A glutamate sits on a strand of UPF0235 protein GH150_05605, just ahead of a short loop, and offers a negative charge in a site that also includes leucine, valine and phenylalanine side chains. This protein was the target, and the binder was a nanobody (VHH).

Target sequence: MRVKVRVQPKAAREEVMEQLDGTLKVKTTAPPVKGAANRACIELLAKHFGVKRSNVRIIAGHTSRDKIVEVIGTNQV

Starting nanobody: QVQLVETGGGSVQAGDSLTLSCAASERTESFWTIGWYRQVPGKEREPVAALFNLHGSTNYADSVEGRFTISRDNAKNTMYLRMSSLKPEDTAVYYCAAIDQNSDTLPYKYWGQGTQVTVSS

Predicted complex (target, then binder):
Amino acid sequence: MRVKVRVQPKAAREEVMEQLDGTLKVKTTAPPVKGAANRACIELLAKHFGVKRSNVRIIAGHTSRDKIVEVIGTNQV
Amino acid sequence: QVQLVETGGGSVQAGDSLTLSCAASERTESFWTIGWYRQVPGKEREPVAALFNLHGSTNYADSVEGRFTISRDNAKNTMYLRMSSLKPEDTAVYYCAAIDQNSDTLPYKYWGQGTQVTVSS
Repeated sequence: MRVKVRVQPKAAREEVMEQLDGTLKVKTTAPPVKGAANRACIELLAKHFGVKRSNVRIIAGHTSRDKIVEVIGTNQV
Repeated sequence: QVQLVETGGGSVQAGDSLTLSCAASERTESFWTIGWYRQVPGKEREPVAALFNLHGSTNYADSVEGRFTISRDNAKNTMYLRMSSLKPEDTAVYYCAAIDQNSDTLPYKYWGQGTQVTVSS
């Protein structure tokens, strides 16, 4: 499964928000530097989808707040 | 393939209620999210409501919050939009939409053909 994600670093708390257009907004306390926000994004999405971190990967937008993320092993299969 | 078919559109008066249905050819619990959009001729489609399968959470456009309710009945593979307190500005073609595991370019991959809702003052 692929989903579009908008990351908000340096947020007051960590949160995954489902948006009206079917995308996800990911709030993280992590700073927007050197992969910290990307690692936090993967962690939060793995928790959100109930999958292992190894089953969540950013496939586009590694240096952008707008990302495409692949999620494997949702219980829909 | 997934097919979505809307029904329940029609002409009503301001203040009336109307419920739209969207029948799916696949199990509705297999979708990541389901949604309703509407389009006024000459304008882009705008999102109206969304239901996320993972936790059952719902979101609404500000213009319809408190008046419209999205729901589903997985036993019937059907999604609904209950519209109350209808206004002339709610006049549009309404589309149901869904996302599955293979959404690689857009949030909503599957779309119905649309159903017309007309609200007269």

Every structure and binding outcome here came from computation, and none was measured. Residues are numbered sequentially along each chain, without an antibody numbering scheme. Each step changed the current lead, meaning the best design up to that point. The first lead was the starting nanobody, which could not be placed reliably on the target.

## Step 1: Positions 32, 103 and 105

Given W to A at position 32, S to F at position 103 and T to S at position 105, the binder was predicted to bind worse. Neither design had a dependable pose, so contacts could not explain the loss, and the CDR1 change could not be separated from the two in CDR3.

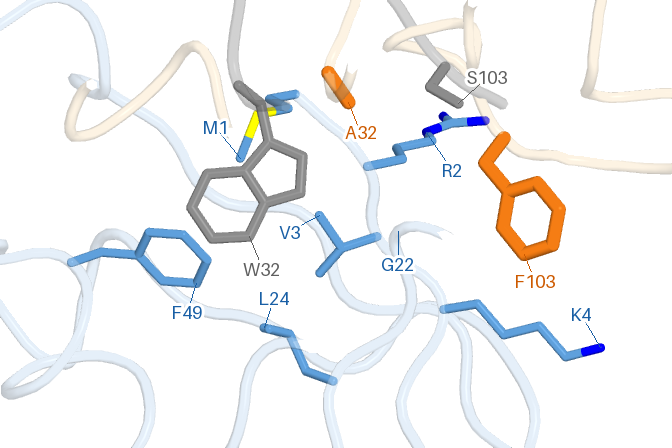
W to A at position 32 and S to F at position 103 near target M1, R2, V3 and F49, with old side chains gray, new ones orange and target residues blue. The close-ups each come from a single predicted structure, whose polar contacts are dashed; the text follows the consensus of the predictions, so the two can differ.

## Step 2: Position 107

The mutant with P to S at position 107 was expected to bind much as the current lead did. Exchanging a rigid CDR3 proline for a small polar residue left the pose unresolved, and proline stayed.

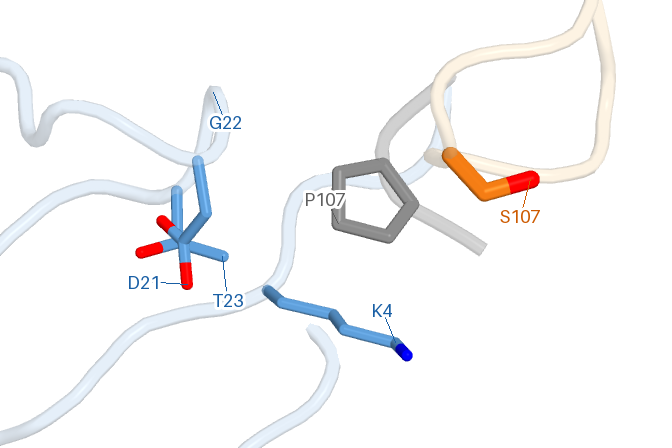
P to S at position 107, with target K4, D21, G22 and T23.

## Step 3: Position 108

Relative to the current lead, Y to E at position 108 made the predicted interaction stronger, and the change was kept. A credible pose emerged, yet the new CDR3 glutamate had no consistent contact with the target. The benefit may have been indirect, perhaps through the shape of the loop.

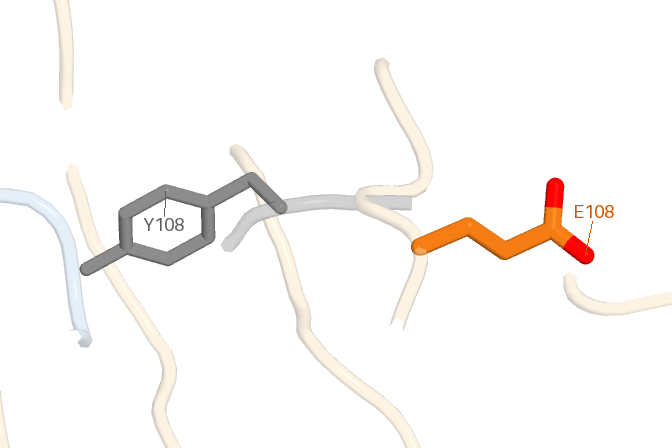
Y to E at position 108, with the old binder overlaid on the new pose and no target residue near enough to draw.

## Step 4: Positions 52, 99 and 106

Together, F to Q at position 52, I to R at position 99 and L to R at position 106 greatly weakened predicted binding. In the current lead, binder F52 lay against target E18, Q19 and G22, binder I99 against target G22, and binder L106 against target I68. With all three made polar or charged, no reliable pose remained. Lost hydrophobic packing was a plausible cause, though no one change was isolated.

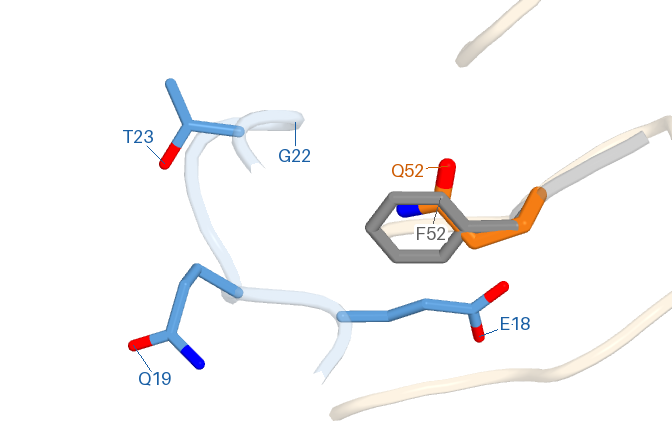
F to Q at position 52, overlaid on the earlier pose, with target E18, Q19, G22 and T23.

## Step 5: Position 54

With L to Y at position 54, the binder was predicted to bind about as before. The CDR2 leucine rested on H48 and F49 of a target helix. Tyrosine preserved that packing, reached target E18, and hydrogen bonded to both E18 and H48, while binder H55 also gained a bond to E18. The added bonds may only have repaid the cost of taking polar groups out of water. The current lead kept leucine.

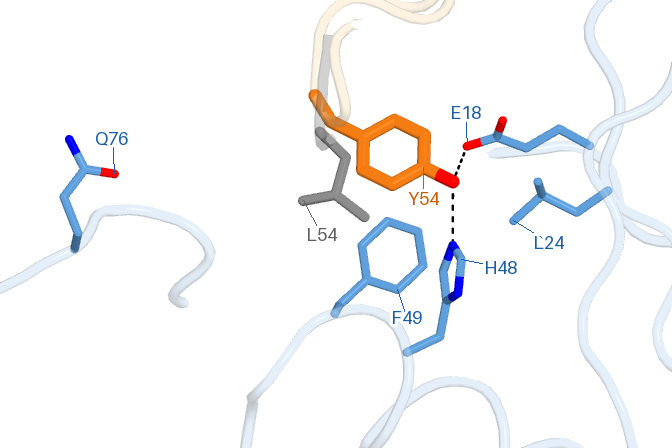
L to Y at position 54, with target E18, H48 and F49.

## Step 6: Positions 57, 105 and 107

The mutant with S to R at position 57, T to V at position 105 and P to L at position 107 was expected to bind less avidly than the current lead. Binder S57 had hydrogen bonded to target E18, T105 had grazed target R2, and P107 had nestled against target R2, V3, K4 and I68. The variant could not be placed with confidence. Losing the proline's fit was one possible cause, but the three changes were confounded.

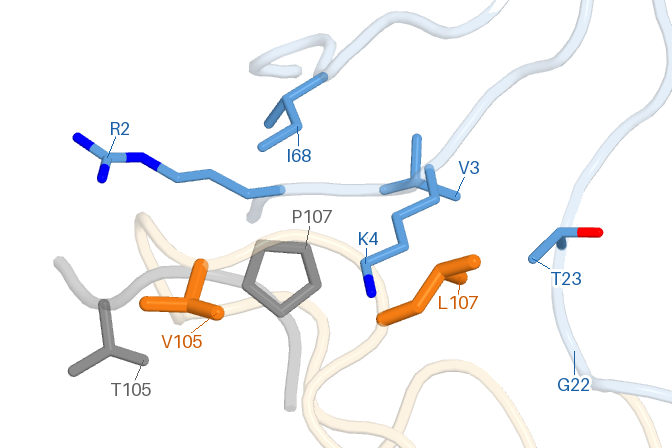
P to L at position 107 and T to V at position 105, overlaid on the earlier pose, with target R2, V3, K4 and I68.

## Step 7: Position 109

Compared with the current lead, K to R at position 109 made the modelled interaction neither stronger nor weaker. Both basic side chains hydrogen bonded to the backbone of target D21, apparently doing the same job. Binder P107 lost its contact with target K4, and the change was not adopted.

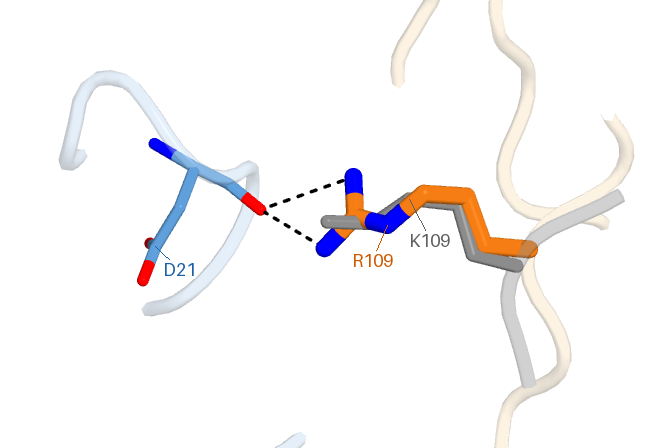
K to R at position 109, with target D21.

## Step 8: Position 52

F to A at position 52 in the binder sharply weakened predicted binding. The phenyl ring had covered target E18, Q19 and G22, where the strand turns through a loop, and without it the pose became uncertain. Glycine leaves its backbone exposed to a flat ring, and alanine's methyl group was probably too small to cover that surface.

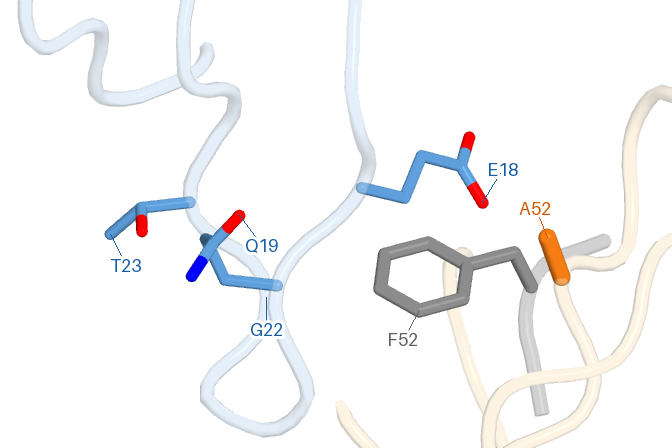
F to A at position 52, with target E18, Q19, G22 and T23.

## Step 9: Position 32

Given W to M at position 32, the binder was expected to bind worse. The CDR1 tryptophan had packed against a hydrophobic patch of target M1, V3, L24 and F49 while hydrogen bonding to the backbone of target G22. The variant had no trustworthy pose. Methionine is also hydrophobic, but lacks the broad indole ring and its NH donor, either of which may have mattered.

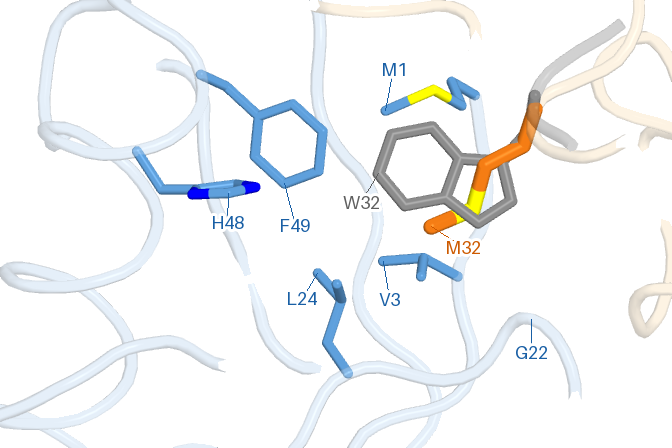
W to M at position 32, with target M1, V3, G22, L24 and F49.

## Step 10: Positions 54, 57 and 59

The mutant with L to Y at position 54, S to R at position 57 and N to V at position 59 was predicted to bind more avidly, and became the current lead. Binder Y54 hydrogen bonded to target E18 and H48 and packed against target H48, F49 and Q76. Binder R57 gave up serine's bond to target E18 and found no steady partner. Binder V59 traded asparagine's bond to the E18 backbone for packing on that residue, and still touched target L20. Binder H55 also gained a hydrogen bond and packing with E18.

Because tyrosine alone had been neutral, the gain presumably needed at least one of the other changes.

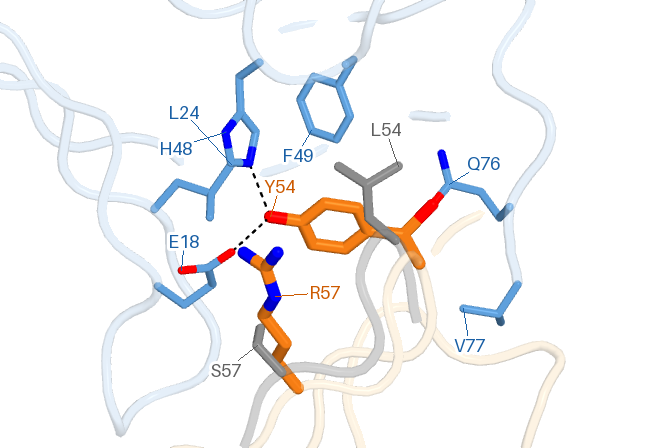
L to Y at position 54 and S to R at position 57, with target E18, H48, F49 and Q76.

## Step 11: Positions 52, 103 and 104

Relative to the current lead, F to L at position 52, S to Y at position 103 and D to N at position 104 made the computed interaction far weaker. Binder F52 had contacted target E18, Q19, G22 and L24. Binder S103 had brushed target R2, to which the backbone of binder D104 was hydrogen bonded. No convincing pose survived. Step 8 made the missing ring the likeliest cause, without clearing the other changes.

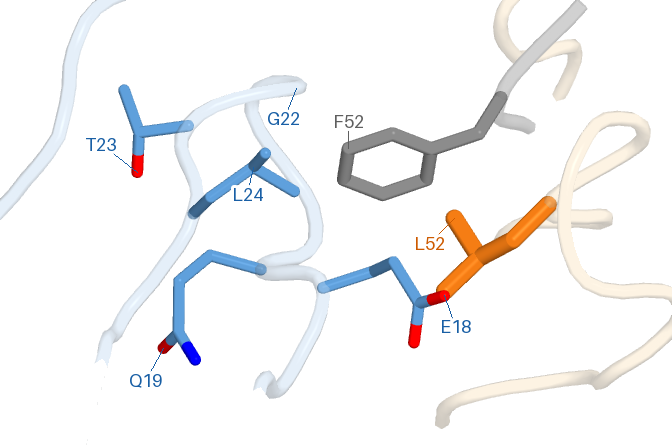
F to L at position 52, with target E18, Q19, G22 and L24.

## Step 12: Positions 59, 104 and 106

V to I at position 59, D to L at position 104 and L to I at position 106 left predicted binding essentially as it was, and none was kept. Binder I59 added target Q19 to its contacts with E18 and L20, and binder I106 still met target I68. Binder L104 retained the bond to target R2, consistent with that bond using the binder's backbone.

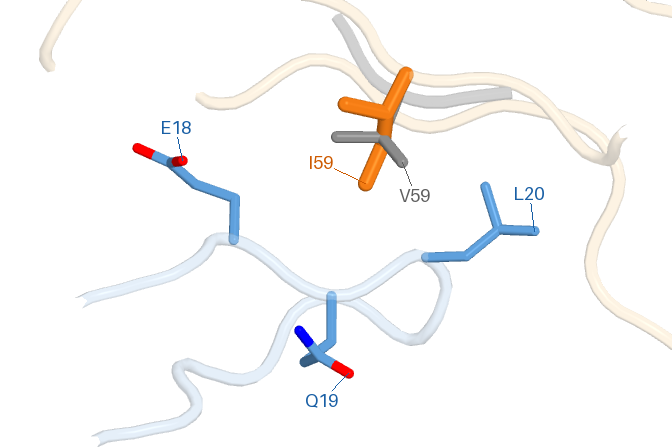
V to I at position 59, with target E18, Q19 and L20.

## Step 13: Position 101

With Q to L at position 101, the binder was expected to bind about equally well. Glutamine had touched target M1 and shared a backbone-to-backbone hydrogen bond with target R2, whereas leucine packed along target M1, R2 and V3. Binder T33 and I99 lost contact with target G22, and binder D104 lost its bond to R2. Gains and losses seemed to cancel, and glutamine stayed.

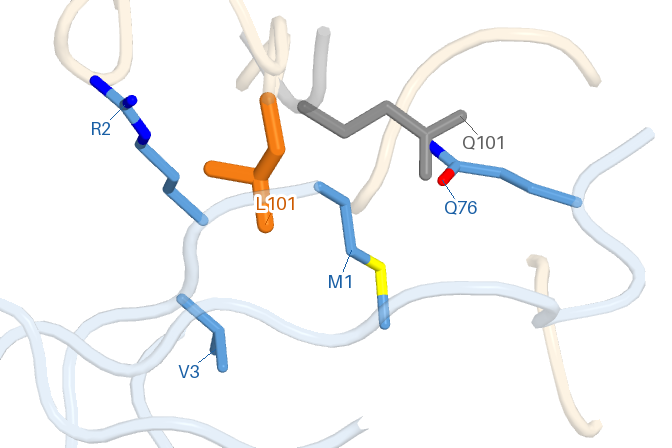
Q to L at position 101, with target M1, R2, V3 and Q76.

## Step 14: Position 52

The mutant with F to I at position 52 was predicted to bind far less avidly than the current lead. The ring's packing against target E18, Q19, G22 and L24 gave way to an uncertain pose. Isoleucine is bulky and hydrophobic, so this surface probably favored the flat shape and reach of phenylalanine.

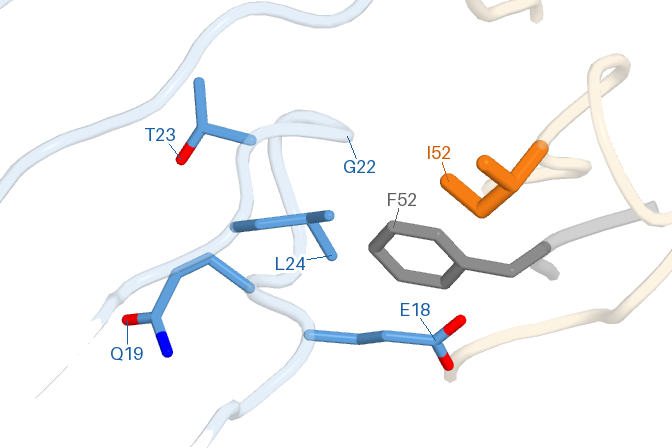
F to I at position 52, with target E18, Q19, G22 and L24.

## Step 15: Positions 50 and 55

Compared with the current lead, A to V at position 50 and H to N at position 55 made the modelled interaction stronger, and both were carried forward. Binder V50 packed against target L20, which alanine had scarcely reached. Binder N55 kept histidine's hydrogen bond to target E18 without its packing, and binder R57 now lay against E18. Binder T33 and I99 lost contact with target G22, as did binder P107 with target I68. A closer CDR2 fit may have outweighed those losses, though neither change was tested alone.

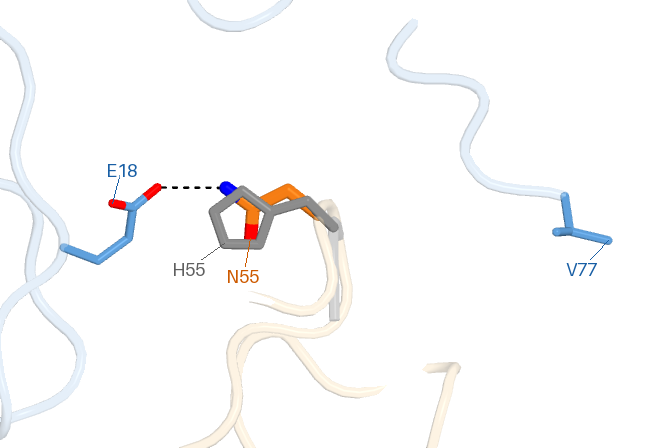
H to N at position 55, with target E18 and V77.

## Step 16: Position 109

K to R at position 109, made in this newer background, left predicted binding about the same. Arginine hydrogen bonded to the backbone of target D21, which lysine now only skimmed, while binder Y54 lost its packing against target Q76. Lysine was retained.

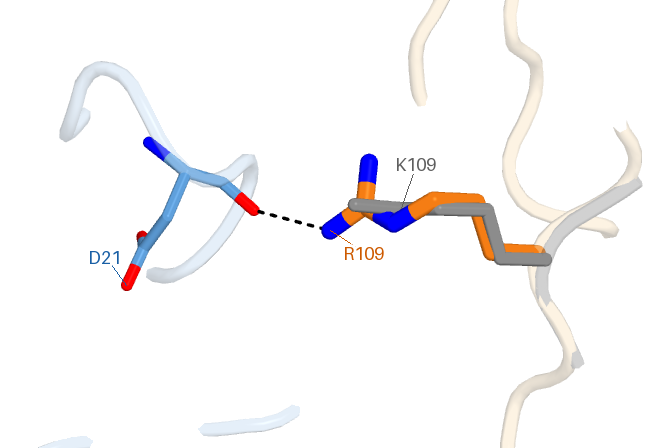
K to R at position 109, beside target D21.

## Step 17: Position 54

Given Y to I at position 54, the binder was predicted to bind far worse. Tyrosine had packed against target E18, H48, F49 and Q76, hydrogen bonding to E18 and H48 and, through its backbone, to Q76. Isoleucine touched only F49, and the pose shifted. Binder N55 gained a bond to target H48 and binder V59 reached target Q19, but binder L106 left target I68. Since leucine had matched tyrosine earlier, isoleucine's branching near the backbone may have fitted poorly, or the remodelled CDR2 may have come to depend on tyrosine.

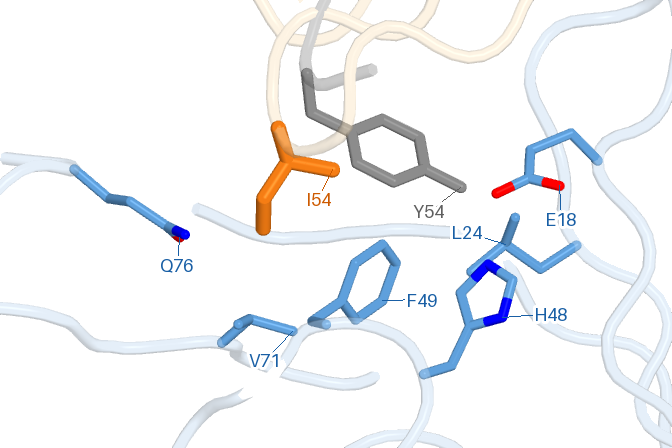
Y to I at position 54, with target E18, H48, F49 and Q76.

## Step 18: Positions 54 and 100

The mutant with Y to P at position 54 and D to E at position 100 was expected to bind much less avidly than the current lead. Proline held none of tyrosine's contacts, and binder position 100 had no lasting contact in either form. The loss probably came from position 54, where proline could also have distorted CDR2, although it was not isolated.

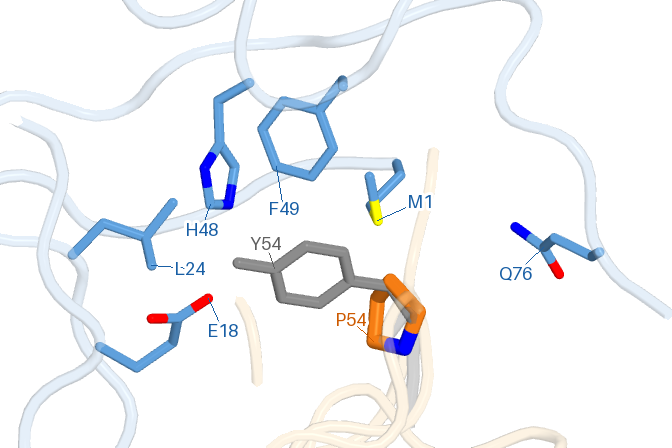
Y to P at position 54, with target E18, H48, F49 and Q76.

## What the target favored

The best design came from step 15. It carried V50, Y54, N55, R57, V59 and E108 as its changes, and was predicted to bind far better than the start, with moderate confidence in the modelled interface.

Final sequence: QVQLVETGGGSVQAGDSLTLSCAASERTESFWTIGWYRQVPGKEREPVAVLFNYNGRTVYADSVEGRFTISRDNAKNTMYLRMSSLKPEDTAVYYCAAIDQNSDTLPEKYWGQGTQVTVSS

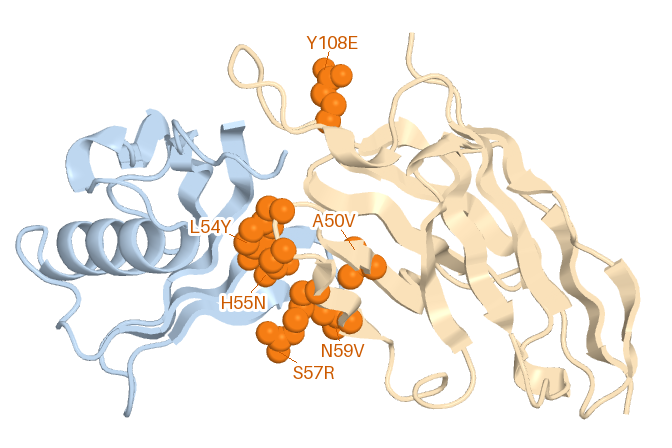
The final complex, with the target pale blue, the binder pale orange and side chains that differ from the start as orange spheres.

The predictions favored an interface built on aromatic binder residues: W32 on the hydrophobic patch of target M1, V3, L24 and F49, F52 across target E18, Q19 and G22, and Y54 against target H48 and F49. Around target E18 they favored hydrogen bond donors and a positive charge, with binder Y54 and N55 supplying the bonds and R57 a salt bridge. Compact nonpolar residues, binder P47, V50 and V59, covered target L20. In CDR3, L106 and P107 met target I68 and K4 respectively, and glutamate was preferred to tyrosine at position 108 despite making no steady contact.

The predictions argued against replacing binder F52 with a nonaromatic residue, W32 with methionine, or Y54 with isoleucine or, probably, proline. Binder positions 101, 104 and 109 each tolerated a substitution without benefit, and extra contacts alone did not ensure stronger predicted binding.